Mutating a nanobody against the UPF0251 protein SANA_04950

The starting design is a 118-residue nanobody that sits against its target, the UPF0251 protein SANA_04950 from Bacillota, mainly through its CDR2 and CDR3 loops. All structures and outcomes here come from computation, not from experiment.

Target sequence: MPRPRKHRRIGQGPRFGAFGPDGHPDVENVILQLEEMESLRLMDLEHLDQQACAERMGISRTTFQRIYKIARQKVAESIIEGKRLLIEEACSCPQCQEKRNKSTRL

Starting nanobody: QVKLEESGGGLVQAGGSLRLSCAASGRTDEISSMGWFRQTPGKERELVAAIYFFLDITHYADSVKGRFTISRDNAKSTVYLQMNSLKPEDTAVYYCAARLLLSSDYYWGPGTQVTVSS

Predicted complex (target, then binder):
Amino acid sequence: MPRPRKHRRIGQGPRFGAFGPDGHPDVENVILQLEEMESLRLMDLEHLDQQACAERMGISRTTFQRIYKIARQKVAESIIEGKRLLIEEACSCPQCQEKRNKSTRL
Amino acid sequence: QVKLEESGGGLVQAGGSLRLSCAASGRTDEISSMGWFRQTPGKERELVAAIYFFLDITHYADSVKGRFTISRDNAKSTVYLQMNSLKPEDTAVYYCAARLLLSSDYYWGPGTQVTVSS
Repeated sequence: MPRPRKHRRIGQGPRFGAFGPDGHPDVENVILQLEEMESLRLMDLEHLDQQACAERMGISRTTFQRIYKIARQKVAESIIEGKRLLIEEACSCPQCQEKRNKSTRL
Repeated sequence: QVKLEESGGGLVQAGGSLRLSCAASGRTDEISSMGWFRQTPGKERELVAAIYFFLDITHYADSVKGRFTISRDNAKSTVYLQMNSLKPEDTAVYYCAARLLLSSDYYWGPGTQVTVSS
């Protein structure tokens, strides 16, 4: 069977841990979980249908739909309300790493 | 309900190695990530290493980079922490943790003691 050219994994994850307005360090954060980011990649960059995305992630279609809906809402919130989109779980910068090192404090 | 059980802790001399294992059972198809935290008396738990199930991404605390390796059994929800070049400051209770999809909370194991003697 031929391999689809568009269906390849992004290797290591996001290159950057944060996306936000230039020169505005004080804005609120929106945290994008890794599964939420992956749902966007599979749907919007790899152009898989929802069933194929769910199968790739090893979850039910219903669970995938919930994750994808939340992911889109977070991106929209970041853009429309001027908030910083953080992908903390993949980010290795000192601030993100400190937050992850302290994630069990609450 | 997810149950996590650690094994592989113990006493080792500085410079030695240990391999920790964490076996997950229950709702394992809902786990998005697993990792290891450690805690010494009077201090807060700190993240040591994490592995994320949807991407081939691992994370390590700066204090353990190059010495510790986290890995996963592809067929099971079991993760390992290979700890090499151990130092006395690595002495702690090591806890396995898992995060479920659609949740920001962690499930925790009971912990395993690692003691590194001088």

Residues are numbered sequentially along each chain, not by an antibody scheme. In CDR2, Tyr52 rests against the target's Leu34 and Glu89, Phe54 against Glu35, Glu38 and Met57, Leu55 against Glu38, and Ile57 against Gln12 and Gly13. In CDR3, Arg99 forms a salt bridge with the target's Glu35, Leu101 touches that same glutamate, and Leu102 lies on Arg66 and Ile67. Every mutation is in the nanobody, and each candidate is built on and compared with the running best, initially this design.

1. Q: What does L101F do in CDR3? A: The candidate is predicted to bind better and becomes the running best. Leu101 touches only the target's Glu35, whereas Phe101 also reaches Ile59 and Ile67. The larger ring probably helps by covering hydrophobic surface that leucine leaves unused. The pose shifts, and the binder's Ile57 loses touch with the target's Gly13.

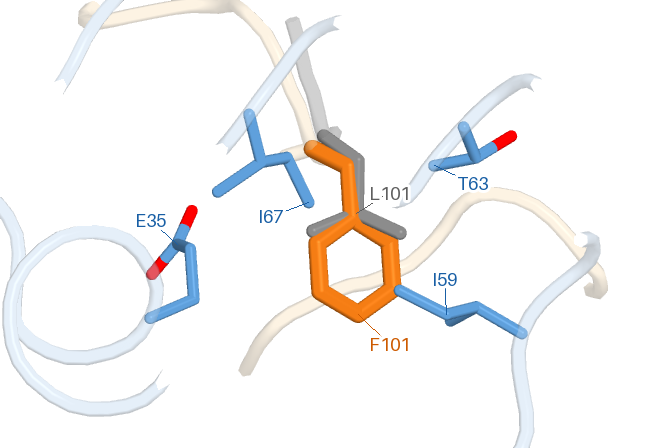
L101F beside the target's Glu35, Ile59, Thr63 and Ile67, with the old side chain in gray, the new one in orange and target residues in blue. Only one of the repeated predictions is pictured each time, with dashes for its possible hydrogen bonds; some don't hold up in repeat predictions, and the text doesn't count them.

2. Q: How does S32A + Y52W fare? A: Predicted binding improves, and both mutations are carried forward. In CDR1, Ala32 gives up serine's hydrogen bond to the target's Glu35 and only grazes it. In CDR2, Trp52 keeps tyrosine's contacts with the target's Leu34 and Glu89 and adds Glu88 as the pose shifts. The broader ring may outweigh the lost bond, but neither mutation can be credited alone.

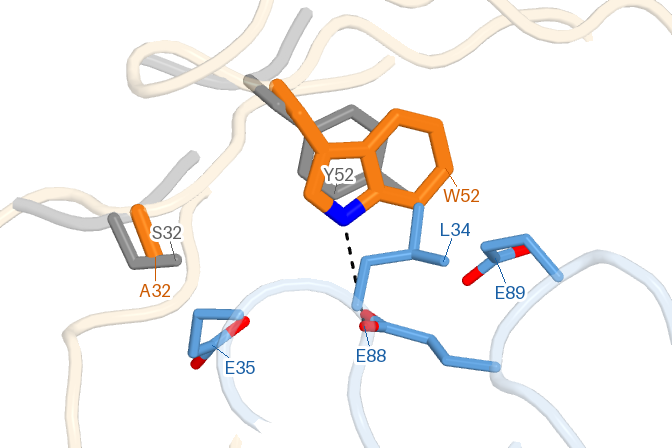
S32A + Y52W with the target's Leu34, Glu35, Glu88 and Glu89.

3. Q: What about F53Y + L55F in CDR2? A: This pair is predicted to bind worse and is dropped. Position 53 has no lasting target contact with either ring. Leu55, now against the target's Gly11 and Glu38, becomes a phenylalanine against Leu34 and Glu38, and the binder's Ser103 loses a backbone hydrogen bond to the target's Gln33. A ring at 55 may be too bulky, though its effect is not isolated.

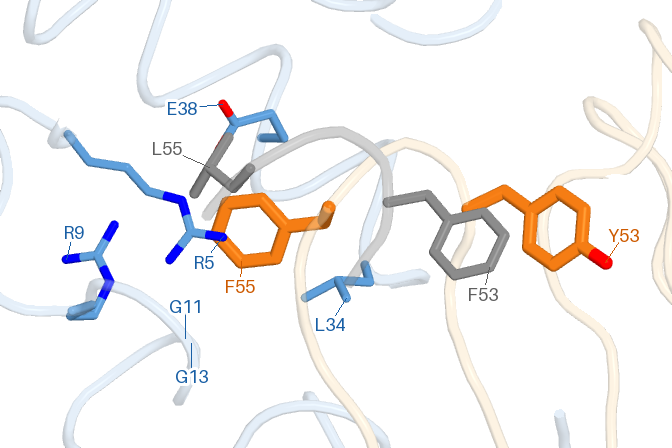
F53Y + L55F near the target's Gly11, Gly13, Leu34 and Glu38.

4. Q: What follows from F54Y + S104T? A: Modelled binding is worse, so the running best stands. Phe54 nestles among the target's Leu34, Glu35, Glu38 and Met57, while Tyr54, in a shifted pose, touches just Met57 and Gly58. The binder's Leu55 and Ile57 pick up the target's Leu34, and Thr104 in CDR3 remains marginal. The added hydroxyl may not fit where the plain ring sits.

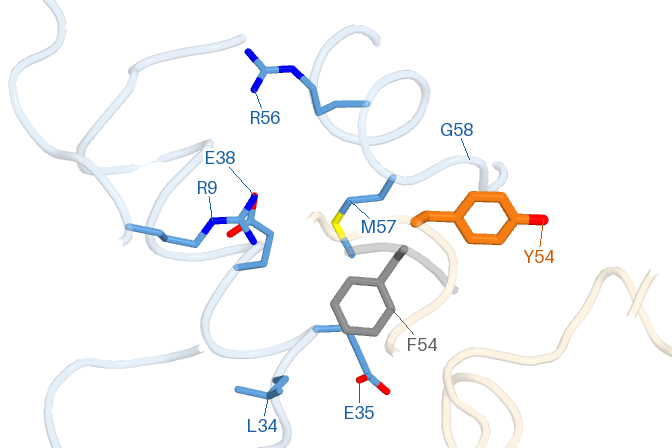
F54Y among the target's Leu34, Glu35, Glu38, Met57 and Gly58.

5. Q: And F54Y + S103Y? A: It too is predicted to bind worse and is set aside. Tyr54 retains only the target's Met57, while Tyr103 in CDR3 preserves the backbone hydrogen bond to Gln33. The pose shifts, bringing the binder's Phe37, Arg45 and His59 to the target's Arg100, Asn101 and Glu89, respectively. The same retreat with a different partner mutation points toward Tyr54 as the cause.

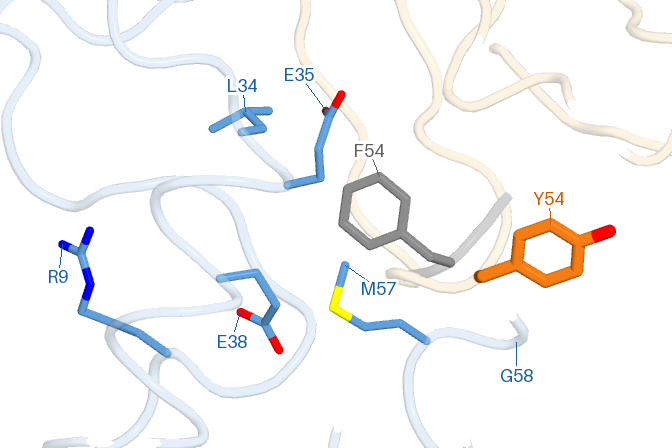
F54Y with the target's Leu34, Glu35, Glu38 and Met57.

6. Q: What happens with L55I + S104T? A: The candidate is predicted to bind better and takes over as the running best. Ile55 keeps leucine's contact with the target's Gly11 but leaves Glu38, and neighbouring Ile57 gains the target's Leu34. Thr104, like serine, only brushes the target's Gln33. The branched isoleucine may settle CDR2 more snugly, but the contact changes are modest and do not show which mutation helps.

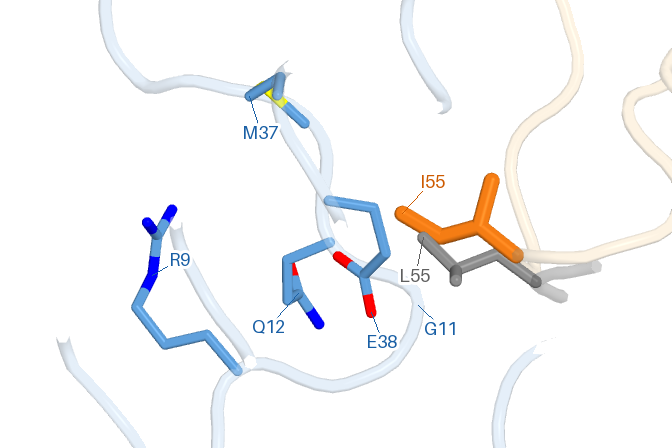
L55I near the target's Gly11, Gln12, Met37 and Glu38.

7. Q: What does F54H do on its own? A: It is predicted to bind far worse and is not kept. His54 stays by the target's Met57 and hydrogen-bonds to its backbone, but abandons Leu34, Glu35 and Glu38. The pose shifts, and the binder's Ser103 loses its bond to the target's Gln33. Together with the tyrosine candidates, this suggests that the site prefers a wholly nonpolar ring, even over a new hydrogen bond.

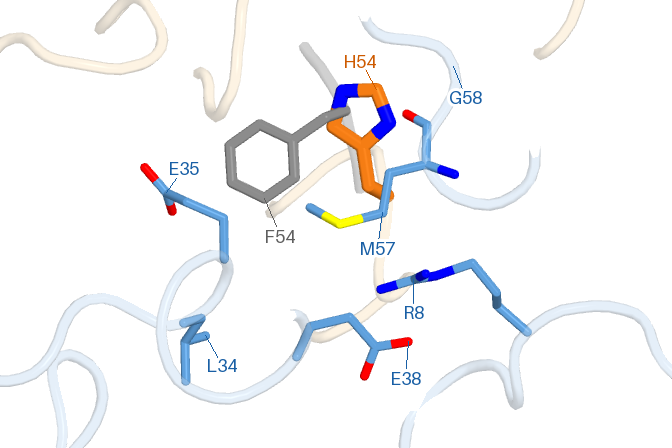
F54H among the target's Leu34, Glu35, Glu38 and Met57.

8. Q: How does I57T + R99Y compare? A: Predicted binding is far worse, and the running best is unchanged. Thr57 only skims the target's Gln12, Gly13 and Leu34, where isoleucine makes firm contact. Tyr99 trades arginine's salt bridges with the target's Glu35 and Glu88 for a hydrogen bond to Gln33, and the backbone bond from the binder's Ser103 disappears. Lost charge pairing and lost nonpolar bulk could both contribute.

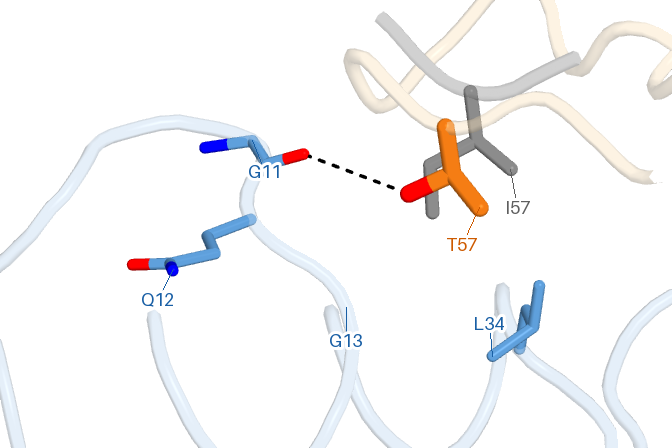
I57T beside the target's Gly11, Gln12, Gly13 and Leu34.

9. Q: What is the effect of S103T? A: It is predicted to bind about the same, so serine stays. Either residue hydrogen-bonds through its backbone to the target's Gln33. That bond needs no particular side chain, which probably explains why an extra methyl group matters little.

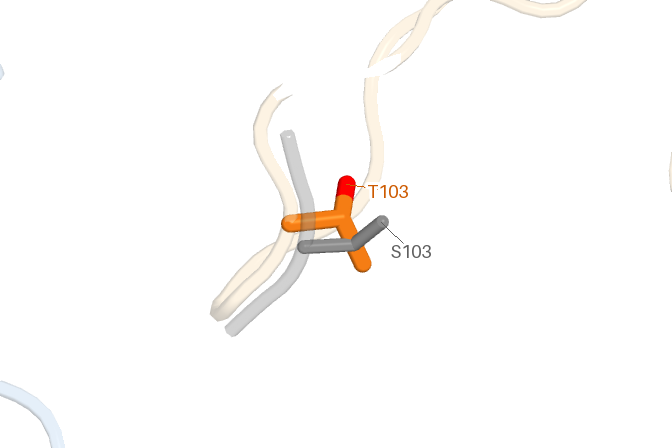
S103T, with no target residue near enough to be drawn.

10. Q: What comes of Y106H in CDR3? A: Modelled binding is essentially unchanged, and the mutation is not adopted. The pose shifts, but neither tyrosine nor histidine keeps a consistent contact with the target, so there appears to be little to gain or lose.

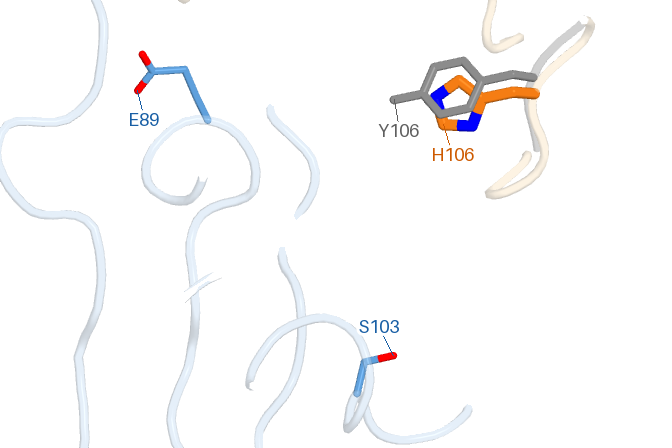
Y106H with the target's Glu89 and Ser103.

11. Q: Where does W52I + R99Y lead? A: The candidate is predicted to bind far worse and is discarded. It yields no reliable model of the complex, so its contacts cannot be read. It removes both the ring lying on the target's Leu34, Glu88 and Glu89 and the charge paired with Glu35 and Glu88, and either loss could matter.

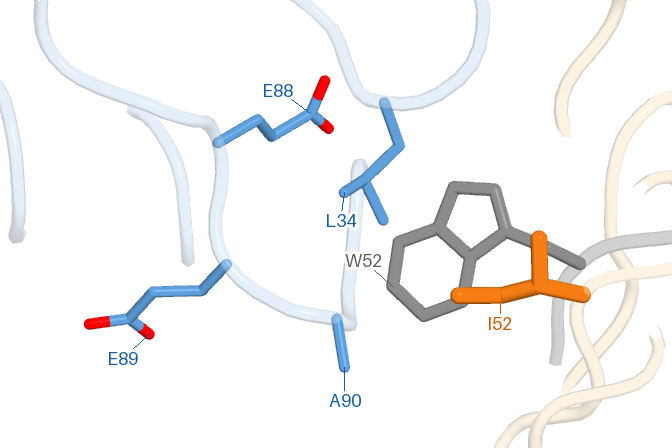
W52I with the target's Leu34, Glu88, Glu89 and Ala90.

12. Q: What about D56L + R99Y? A: Predicted binding is far worse than for the running best, which remains in place. Asp56 in CDR2 only grazes the target's Gly11, and Leu56 has no lasting contact. Tyr99 reaches the target's Gln33 and Arg100, but the salt bridges are gone, as is the backbone bond from the binder's Ser103. Since position 56 is peripheral, losing arginine is the likelier cause.

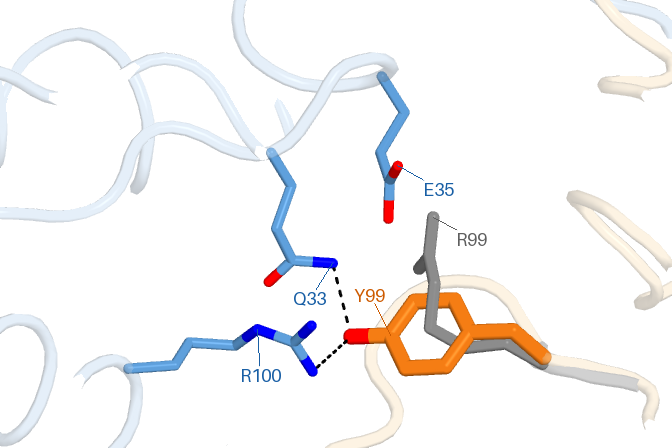
R99Y beside the target's Gln33, Glu35 and Arg100, with the old binder laid onto the new pose.

13. Q: How does D56H fare? A: It is predicted to bind about as well as the running best and is not carried forward. His56 lightly brushes the target's Ile10 and Gln12 as well as Gly11, and the binder's Arg99 gains contact with the target's Gln33. Aspartate's negative charge seems dispensable at this edge of the interface.

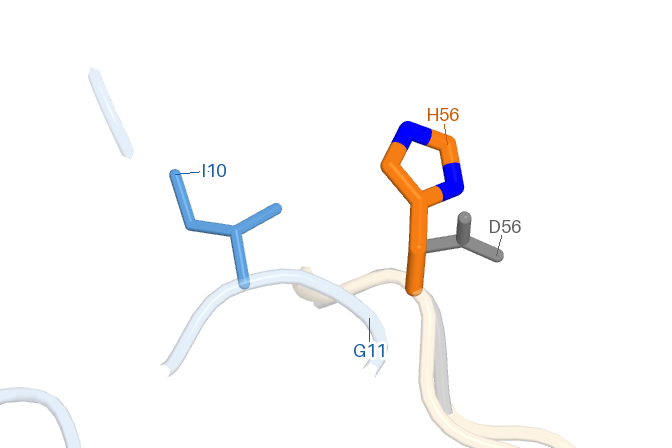
D56H next to the target's Ile10 and Gly11.

14. Q: What does A32G + D56F do? A: Modelled binding is far worse, and both mutations are dropped. No dependable pose emerges, and the faint original contacts, Ala32 with the target's Glu35 and Asp56 with Gly11, do not explain the result. Glycine might loosen CDR1, or phenylalanine might disturb CDR2.

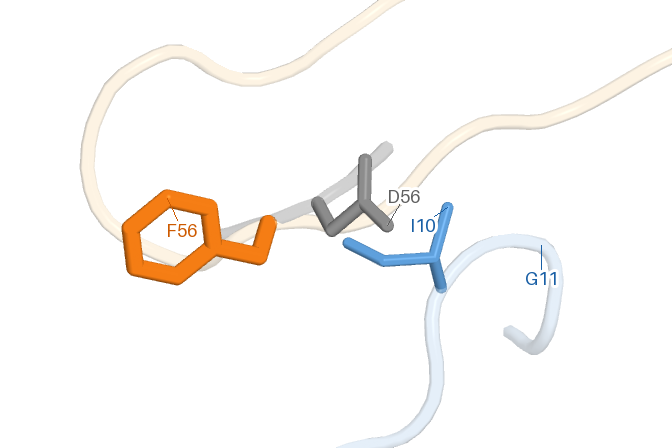
D56F next to the target's Ile10 and Gly11.

15. Q: What is the result of I55G + L102F? A: The pair is predicted to bind far worse and is not kept. Phe102 adds the target's Thr63 and Ile70 to leucine's contacts with Arg66 and Ile67. Gly55, however, scarcely reaches the target's Gly11, and the binder's Ile57 slips off Gly13 and Leu34. A loosened CDR2 is a plausible cause, leaving the value of Phe102 alone unknown.

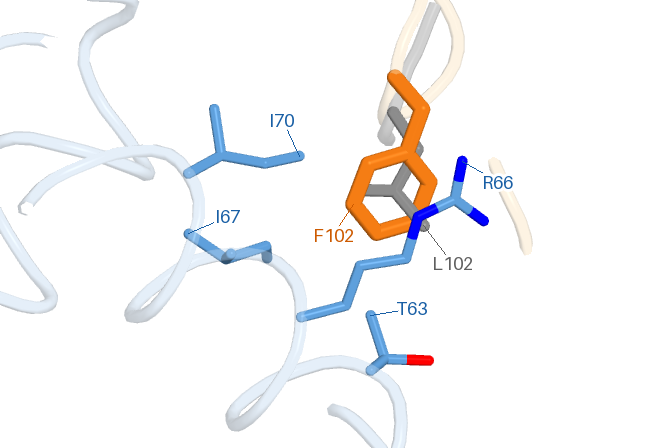
L102F against the target's Thr63, Arg66, Ile67 and Ile70.

16. Q: How does W52Y + I55G turn out? A: It is predicted to bind far worse, so the running best holds. In a shifted pose, Tyr52 keeps the target's Leu34 but exchanges Glu88 and Glu89 for Leu106, which the binder's Phe37 and Tyr106 also reach. Gly55 again makes only glancing contact with the target's Gly11, and Ile57 loses Gly13. Position 55 probably needs a side chain, though the smaller ring at 52 may share the blame.

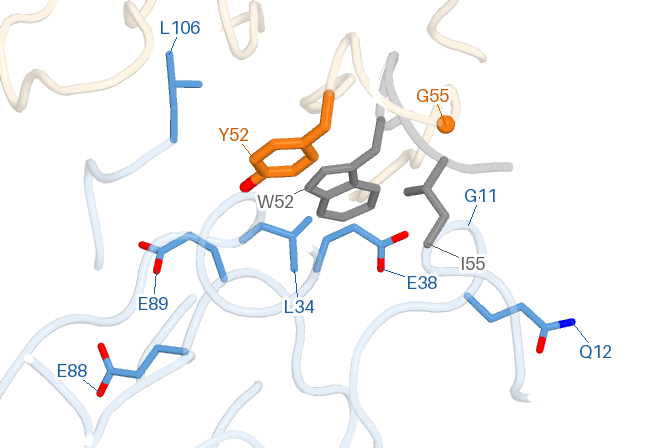
W52Y + I55G with the target's Gly11, Leu34, Glu38, Glu88, Glu89 and Leu106.

The overall best is candidate 6, carrying S32A + Y52W + L55I + L101F + S104T. It is predicted to bind far better than the starting design, with moderate confidence in the modelled interface.

Final nanobody: QVKLEESGGGLVQAGGSLRLSCAASGRTDEIASMGWFRQTPGKERELVAAIWFFIDITHYADSVKGRFTISRDNAKSTVYLQMNSLKPEDTAVYYCAARLFLSTDYYWGPGTQVTVSS

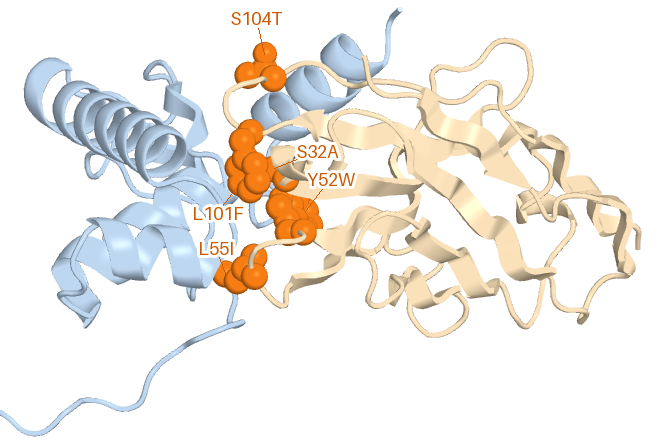
The whole final complex, with the target in pale blue, the binder in pale orange and side chains that differ from the start as orange spheres.

For this target, the predictions favor nonpolar side chains gathered around a positive charge. The clearest evidence is for the binder's Phe54, among the target's Leu34, Glu35, Glu38 and Met57, and Phe101, reaching Ile59 and Ile67. Support from paired mutations favors a broad ring at 52, over the target's Leu34, Glu88 and Glu89, isoleucines at 55 and 57 along the Gly11 to Gly13 loop, and Arg99 bridging Glu35 and Glu88. The binder's Leu102 covers the target's Arg66 and Ile67, while S103T, Y106H and D56H make little predicted difference. The predictions argue against a more polar ring at 54 and, less directly, against glycine or phenylalanine at 55 and against giving up the charge at 99, even where new contacts appear elsewhere.